A minibinder for a bacterial ArsR/SmtB family metalloregulator

A phenylalanine on a helix near the target's N terminus lay at the heart of this site, in a hydrophobic surface bordered by charged side chains. The target was a bacterial metalloregulatory transcription factor of the ArsR/SmtB family, and its partner an 88-residue minibinder. Nothing here was measured; all structures and binding effects were predicted by computation.

Target sequence: MTGEPLTPELMELVAERFKALGEPARLQILQALRNGEQTVSELVEETGLGQANVSKHLQLLHALGFVDRRKEGLYVHYRLAGEDIFRMCDLMCGRIEDEAERRSAVVRRR

Starting binder: SNVISDEDRRVYKRWLWLARNAKPYMRREYERLGGTYTDEDDANPDQAEEGDDSTPEGKARGYVLALARAVQALEAVINPYEEEERAA

Backbone model:
């Protein structure tokens, strides 16, 4: 993979992954997983997002390779796929937080 | 401080290489589908209008903008440290 030219299919897969990291709800879930492996219910409690929303984002994140999952009885536990993933999440979270602050400041001045 | 570990730098360089290679392809696909990707869109992707993801053209526009944003974010983190690394 490293050092080979990207195929058109792989270029689209790369684009899809960077776009996925631009979604605030998905970044919240990934940030919550930095503290360790969690179930859907635990992520709902920590993030404040709805259960269907959390579950849908986790399925996408798993399909894209950002998280791994492990079944333990009736529960599925999710974790970050690797340290590389949480580094990218930190980069993208900082960009989104800066934008939110700029928008909030503009609203106040109105 | 602003110092990036060697491991972090390797990861960021890998992602930058991927985004830099994918962006011109996705730009050409967007333009092939009838889109116009301007120098202003490229320079200020956060201010650009998003595409309609329900269409192939709009989806391709969304991908180009996401890659442009990623390149800018990664270059901001990596480039200040590349000059120090080479000087050392």
């Amino acid at each position: 993979m490293t050092g080979e030219p990207l195929t058109p299919e792989l270029m689209e897969l790369v684009a899809e992954r960077f776009k996925a990291l631009g979604e605030p709800a998905r970044l919240q879930i990934l940030q919550a997983l930095r503290n360790g492996e969690q179930t859907v219910s635990e992520l709902v409690e920590e993030t404040g997002l709805g259960q269907a929303n959390v579950s849908k984002h986790l399925q996408l994140l798993h399909a894209l390779g950002f998280v791994d999952r492990r079944k333990e009885g009736l529960y599925v536990h999710y974790r970050l796929a690797g340290e590389d993933i949480f580094r990218m999440c930190d980069l993208m979270c900082g960009r989104i937080e800066d934008e939110a602050e700029r928008r909030s400041a503009v609203v106040r001045r109105r | 401080s602003n110092v990036i570990s060697d491991e972090d730098r390797r990861v960021y360089k890998r992602w930058l290489w991927l985004a830099r290679n994918a962006k011109p392809y996705m730009r050409r696909e967007y333009e092939r589908l009838g889109g116009t990707y301007t120098d202003e869109d490229d320079a200020n992707p956060d201010q650009a209008e998003e595409g309609d993801d329900s269409t192939p053209e709009g989806k391709a526009r969304g991908y180009v903008l996401a890659l442009a944003r990623a390149v800018q974010a990664l270059e901001a983190v990596i480039n200040p440290y590349e000059e120090e690394e080479r000087a050392a």

In the starting model, binder W15 and A19 from helix 1 and L67 and A70 from helix 3 gathered around that phenylalanine, target F18. Binder Y63 lay across target E12, A15, E16 and K19, while binder E7 and D8 formed salt bridges with target R87. Each mutant was made from the current lead, initially this design, and all mutations were in the binder.

The first mutant carried V3T and W17Y, and computed binding went up. On helix 1, the tryptophan had rested on target L6; the tyrosine lay against target G3 and hydrogen-bonded to the backbone of target E4. Binder Y12 also gained a hydrogen bond to the backbone of target R87, and binder V77 reached target L91. Position 3 made no steady contact either way, so the tyrosine was the likelier contributor. This became the current lead.

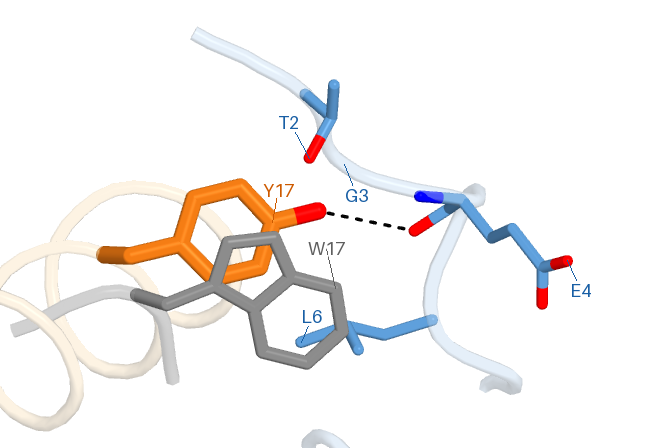
W17Y beside target G3, E4 and L6, with the old side chain gray, the new one orange and target residues blue. In every panel, a dashed line is a polar contact in that particular model; some don't hold up in repeat predictions, and the text doesn't count them.

With E7W, N21M, Y25I and L67M, computed binding went down. The binder adopted a different pose, in which position 25 left target P8 and M11 for target L6, E99, A100 and R103, and the new tryptophan met target F86. With the whole interface shifted, no single mutation could be blamed.

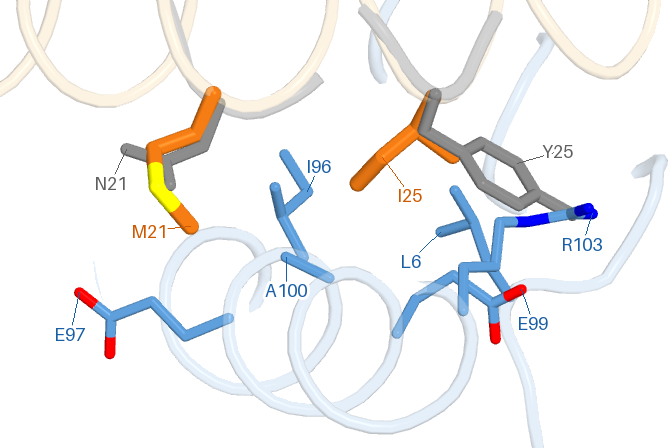
Y25I and N21M near target L6, I96, E99, A100 and R103, with the old binder laid onto the new pose.

V11P, Y25F, A66S and L74R sent computed binding far down. No reliable complex emerged, so only the old contacts offered clues. Proline may have disrupted helix 1 where valine had met target R87, and arginine would have put a charge where leucine had covered target L91.

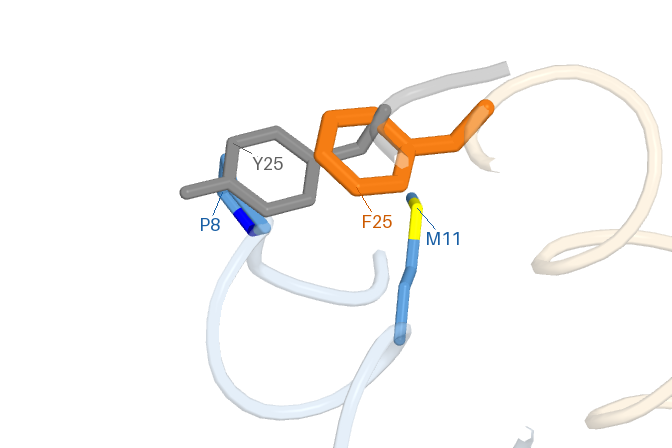
Y25F, shown with target P8 and M11.

Computed binding went up with M26F, E29R and E85K. Like the methionine, binder F26 lay on target E12 and A15, but it also reached target M11, plausibly filling that nonpolar patch better. Binder R29 only grazed target E12, and binder K85 had no steady partner. The gain came even though binder Y17 lost its contacts with target G3 and E4, and binder A22 left target V14. All three mutations were carried forward.

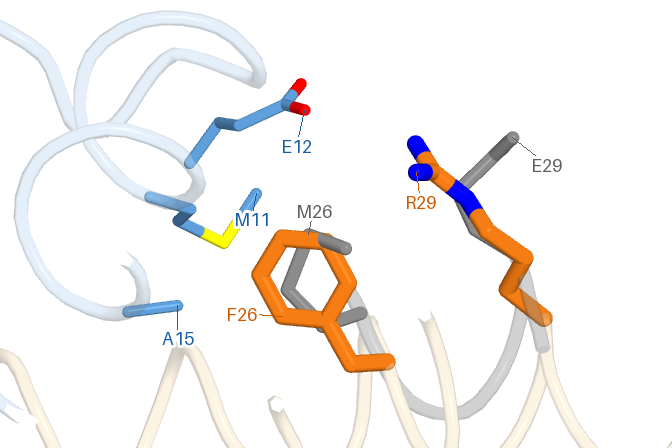
M26F and E29R beside target M11, E12 and A15.

Next came Y63D, R69Y and A73E, which took computed binding steeply down. The binder could not be placed with confidence. Aspartate would have replaced a broad aromatic contact with negative charge beside target E12 and E16, and glutamate would have brought charge to where alanine had touched target L91. The arginine that lay along target R95 was gone too.

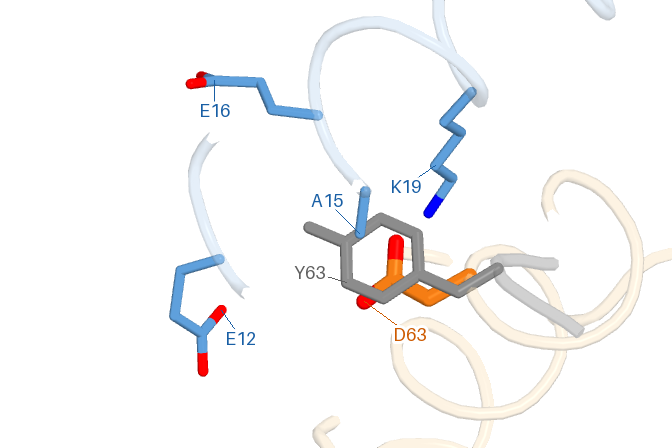
Y63D, shown with target E12, A15, E16 and K19.

For the pair N21L and R69E, computed binding went far down. Position 21 stayed on target L6. Binder R69 had lain against target R95, whereas glutamate only brushed target M92, and the salt bridge from binder D46 to target R95 disappeared. An acid near an arginine looks attractive on paper, but here it seems to have undone a useful arrangement.

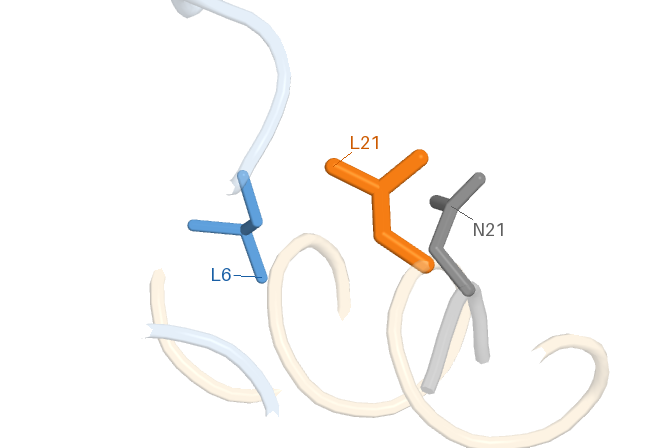
N21L beside target L6.

The mutant with R9Y, K13R, P24A and K59R moved computed binding up. On helix 3, lysine 59 had scarcely reached target E12, while the longer arginine formed a salt bridge with it. Binder E7 also settled against target R87, and binder L67 against target V14. The other mutated positions had no steady target contact, making the bridge the simplest explanation, though it was not tested alone. This mutant became the current lead.

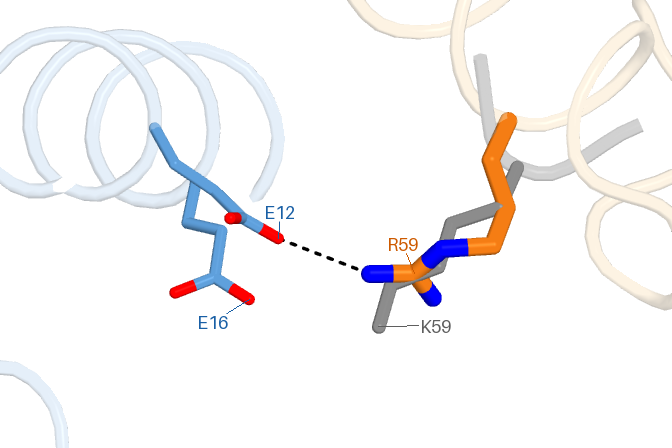
K59R beside target E12 and E16.

E7D, R14L and L18F together brought computed binding down. The shorter aspartate lost the glutamate's salt bridge to target R87, and position 14 remained marginal. The new phenylalanine kept target V14 and added target M1 and L6, but that extra surface apparently did not compensate.

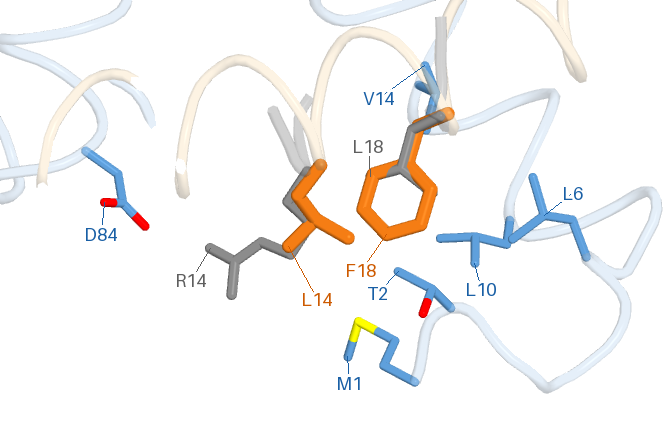
L18F and R14L near target M1, L6, V14 and D84.

When Y17L, L18V, N21M and A73I were combined, computed binding went down. Position 17 let go of target L6, although binder V18 and M21 touched it. The isoleucine added target M92 to the alanine's contacts, yet binder Q72 lost its hydrogen bond to target R95 and binder L67 left target V14. The added bulk may have nudged helix 3 away.

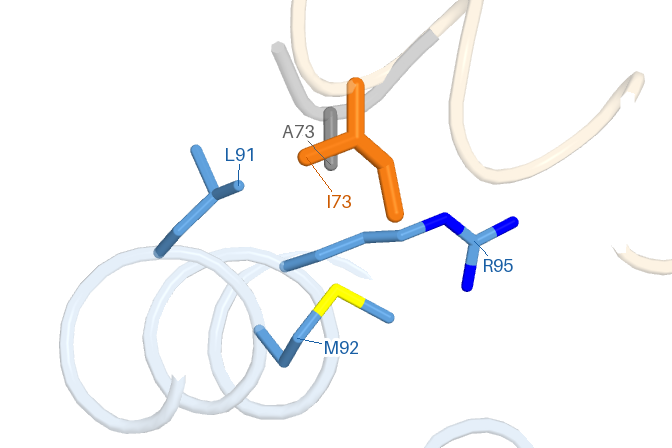
A73I beside target L91, M92 and R95.

Computed binding went down with P45V, D46P and Y63R. Proline removed the binder loop's salt bridge to target R95, and binder R69 lost that partner too. Binder Y63 had hydrogen-bonded to target E12 and E16 while covering target A15 and K19; arginine retained only target A15 and, through a salt bridge, target E12. Either loss could have mattered.

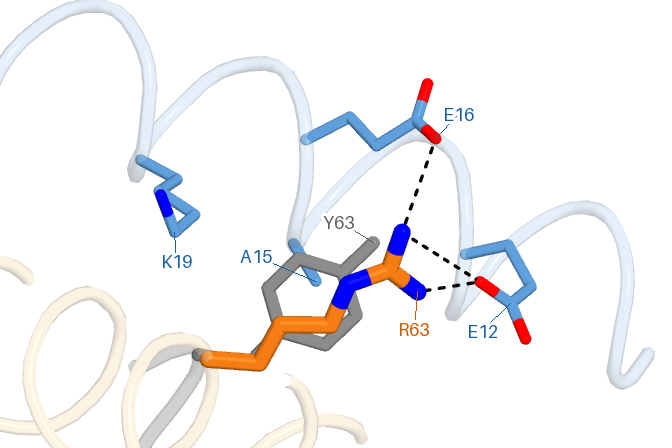
Y63R beside target E12, A15, E16 and K19.

A22G, D53T and R69K pushed computed binding down. Glycine gave up most of the alanine's contact with target M11. Threonine lost the salt bridge to target K19, though binder E50 picked it up. Lysine still lay on target R95, but the backbone hydrogen bond seen with arginine was missing.

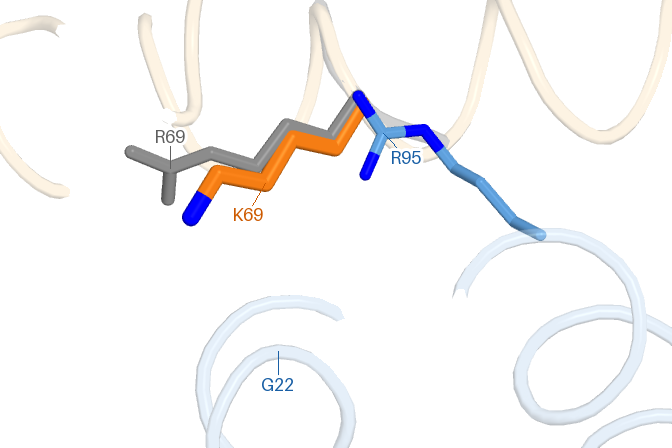
R69K beside target G22 and R95.

After E7D, Y17Q and A66F, computed binding was down sharply. The prediction gave no trustworthy arrangement. Binder A66 had sat against target K19, perhaps with no room for a ring, and the other mutations altered the side chains that had engaged target R87 and L6.

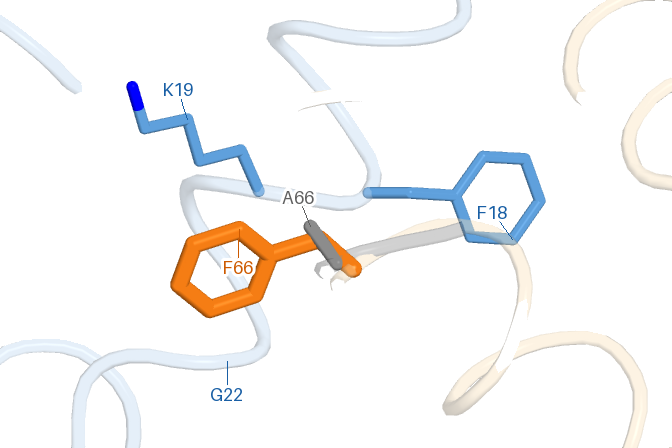
A66F, shown with target F18, K19 and G22.

In the mutant bearing E7N, F26Y and Y63R, computed binding went down. Position 26 kept its partners, while neutral asparagine lost the salt bridge to target R87. Binder R63 paired with target E12 and E16 but no longer covered target K19, suggesting that the new charge pairs could not offset the combined losses.

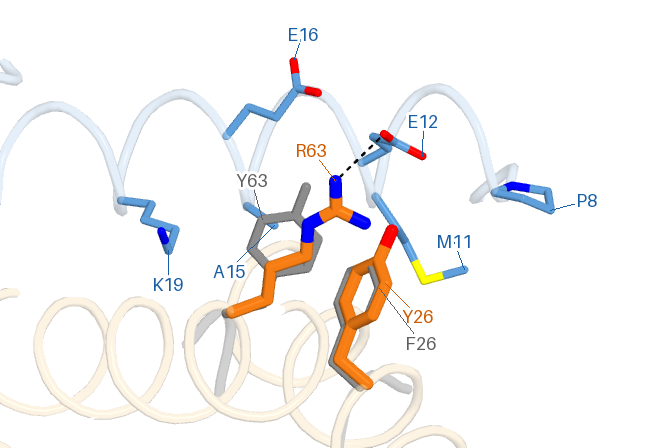
Y63R and F26Y near target M11, E12, A15, E16 and K19.

Pairing Y17T with A70I took computed binding down. Threonine did not hold target L6, and isoleucine touched only target F18, as alanine had. Binder N21, A22 and L67 came away from target L6, M11 and V14, respectively. The missing ring or crowding at position 70 might have loosened this stretch.

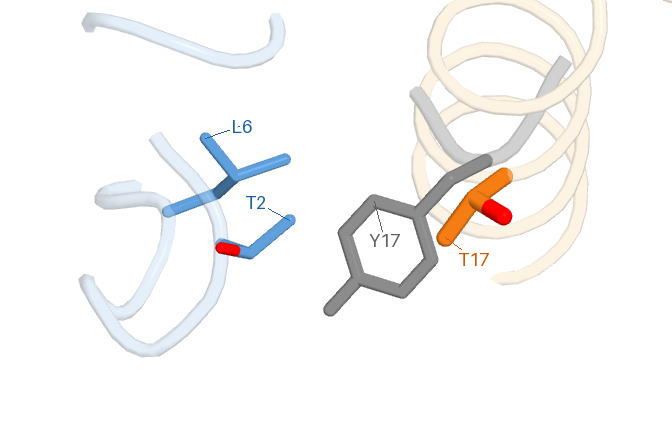
Y17T beside target T2 and L6.

T3V, Y17W, F26M and R59K restored starting residues, and computed binding went down. Tryptophan still touched target L6, but methionine lost target M11 and lysine lost the bridge to target E12. Binder Y63 also shed its hydrogen bonds. New contacts from binder Y25 and R29 to target E12 apparently fell short, supporting the earlier mutations as a group.

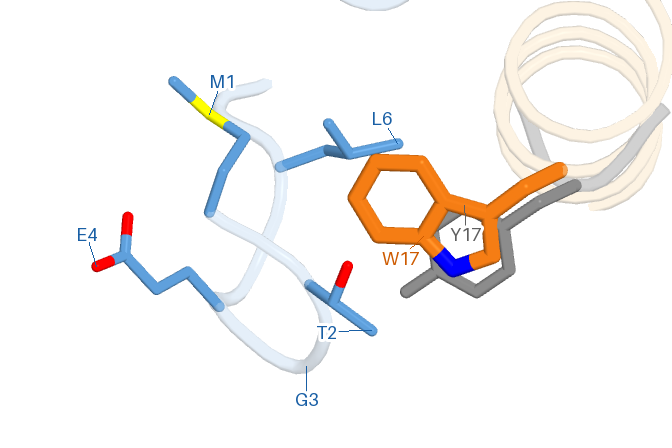
Y17W near target G3, E4 and L6.

With E7Q, D8Y, W15Y and Y63R, computed binding went a long way down. The salt bridges to target R87 vanished, although binder Y8 leaned on it. Binder Y15 left target R87, kept target M88, touched target F18 and hydrogen-bonded to the backbone of target D84. Binder R63 again paired with the target glutamates. Since the other Y63R mutants suffered less, the changes around target R87 probably deepened the fall.

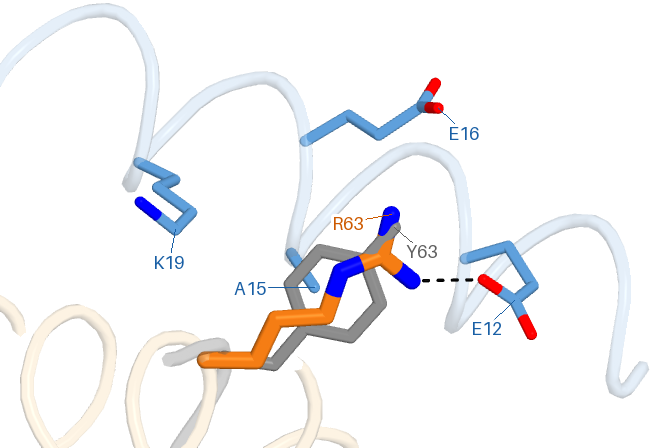
Y63R, shown with target E12, A15, E16 and K19.

The best design overall was the seventh mutant, with computed binding far above that of the start. It carried V3T, R9Y, K13R, W17Y, P24A, M26F, E29R, K59R and E85K.

Final binder: SNTISDEDYRVYRRWLYLARNAKAYFRRRYERLGGTYTDEDDANPDQAEEGDDSTPEGRARGYVLALARAVQALEAVINPYEEEKRAA

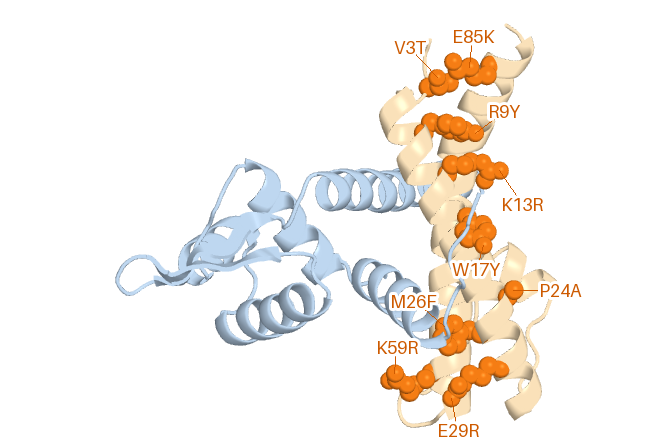
The final complex, with the target pale blue, the binder pale orange and side chains that differ from the start as orange spheres.

Because mutations always came in groups, the preferences at single positions remained inferences. The predictions favored a nonpolar centre, with binder L67 and a small A70 on target F18, and binder A73, L74 and V77 on target L91. They favored aromatic rings along helix 1: binder W15 on target R87 and M88, Y17 on target L6, and Y25 and F26 on target M11. On helix 3, binder Y63 combined broad contact with hydrogen bonds to target E12 and E16.

Around the rim, the predictions favored acids at binder positions 7 and 8 for target R87, at 46 for target R95 and at 53 for target K19. They also favored arginine at 59 for target E12 and, despite the like charge, at 69 beside target R95. They went against designs that shortened or neutralized binder E7, put a charge at 63, 73 or 74, enlarged the alanines at 66, 70 or 73, removed the ring at 17, or placed proline at 11.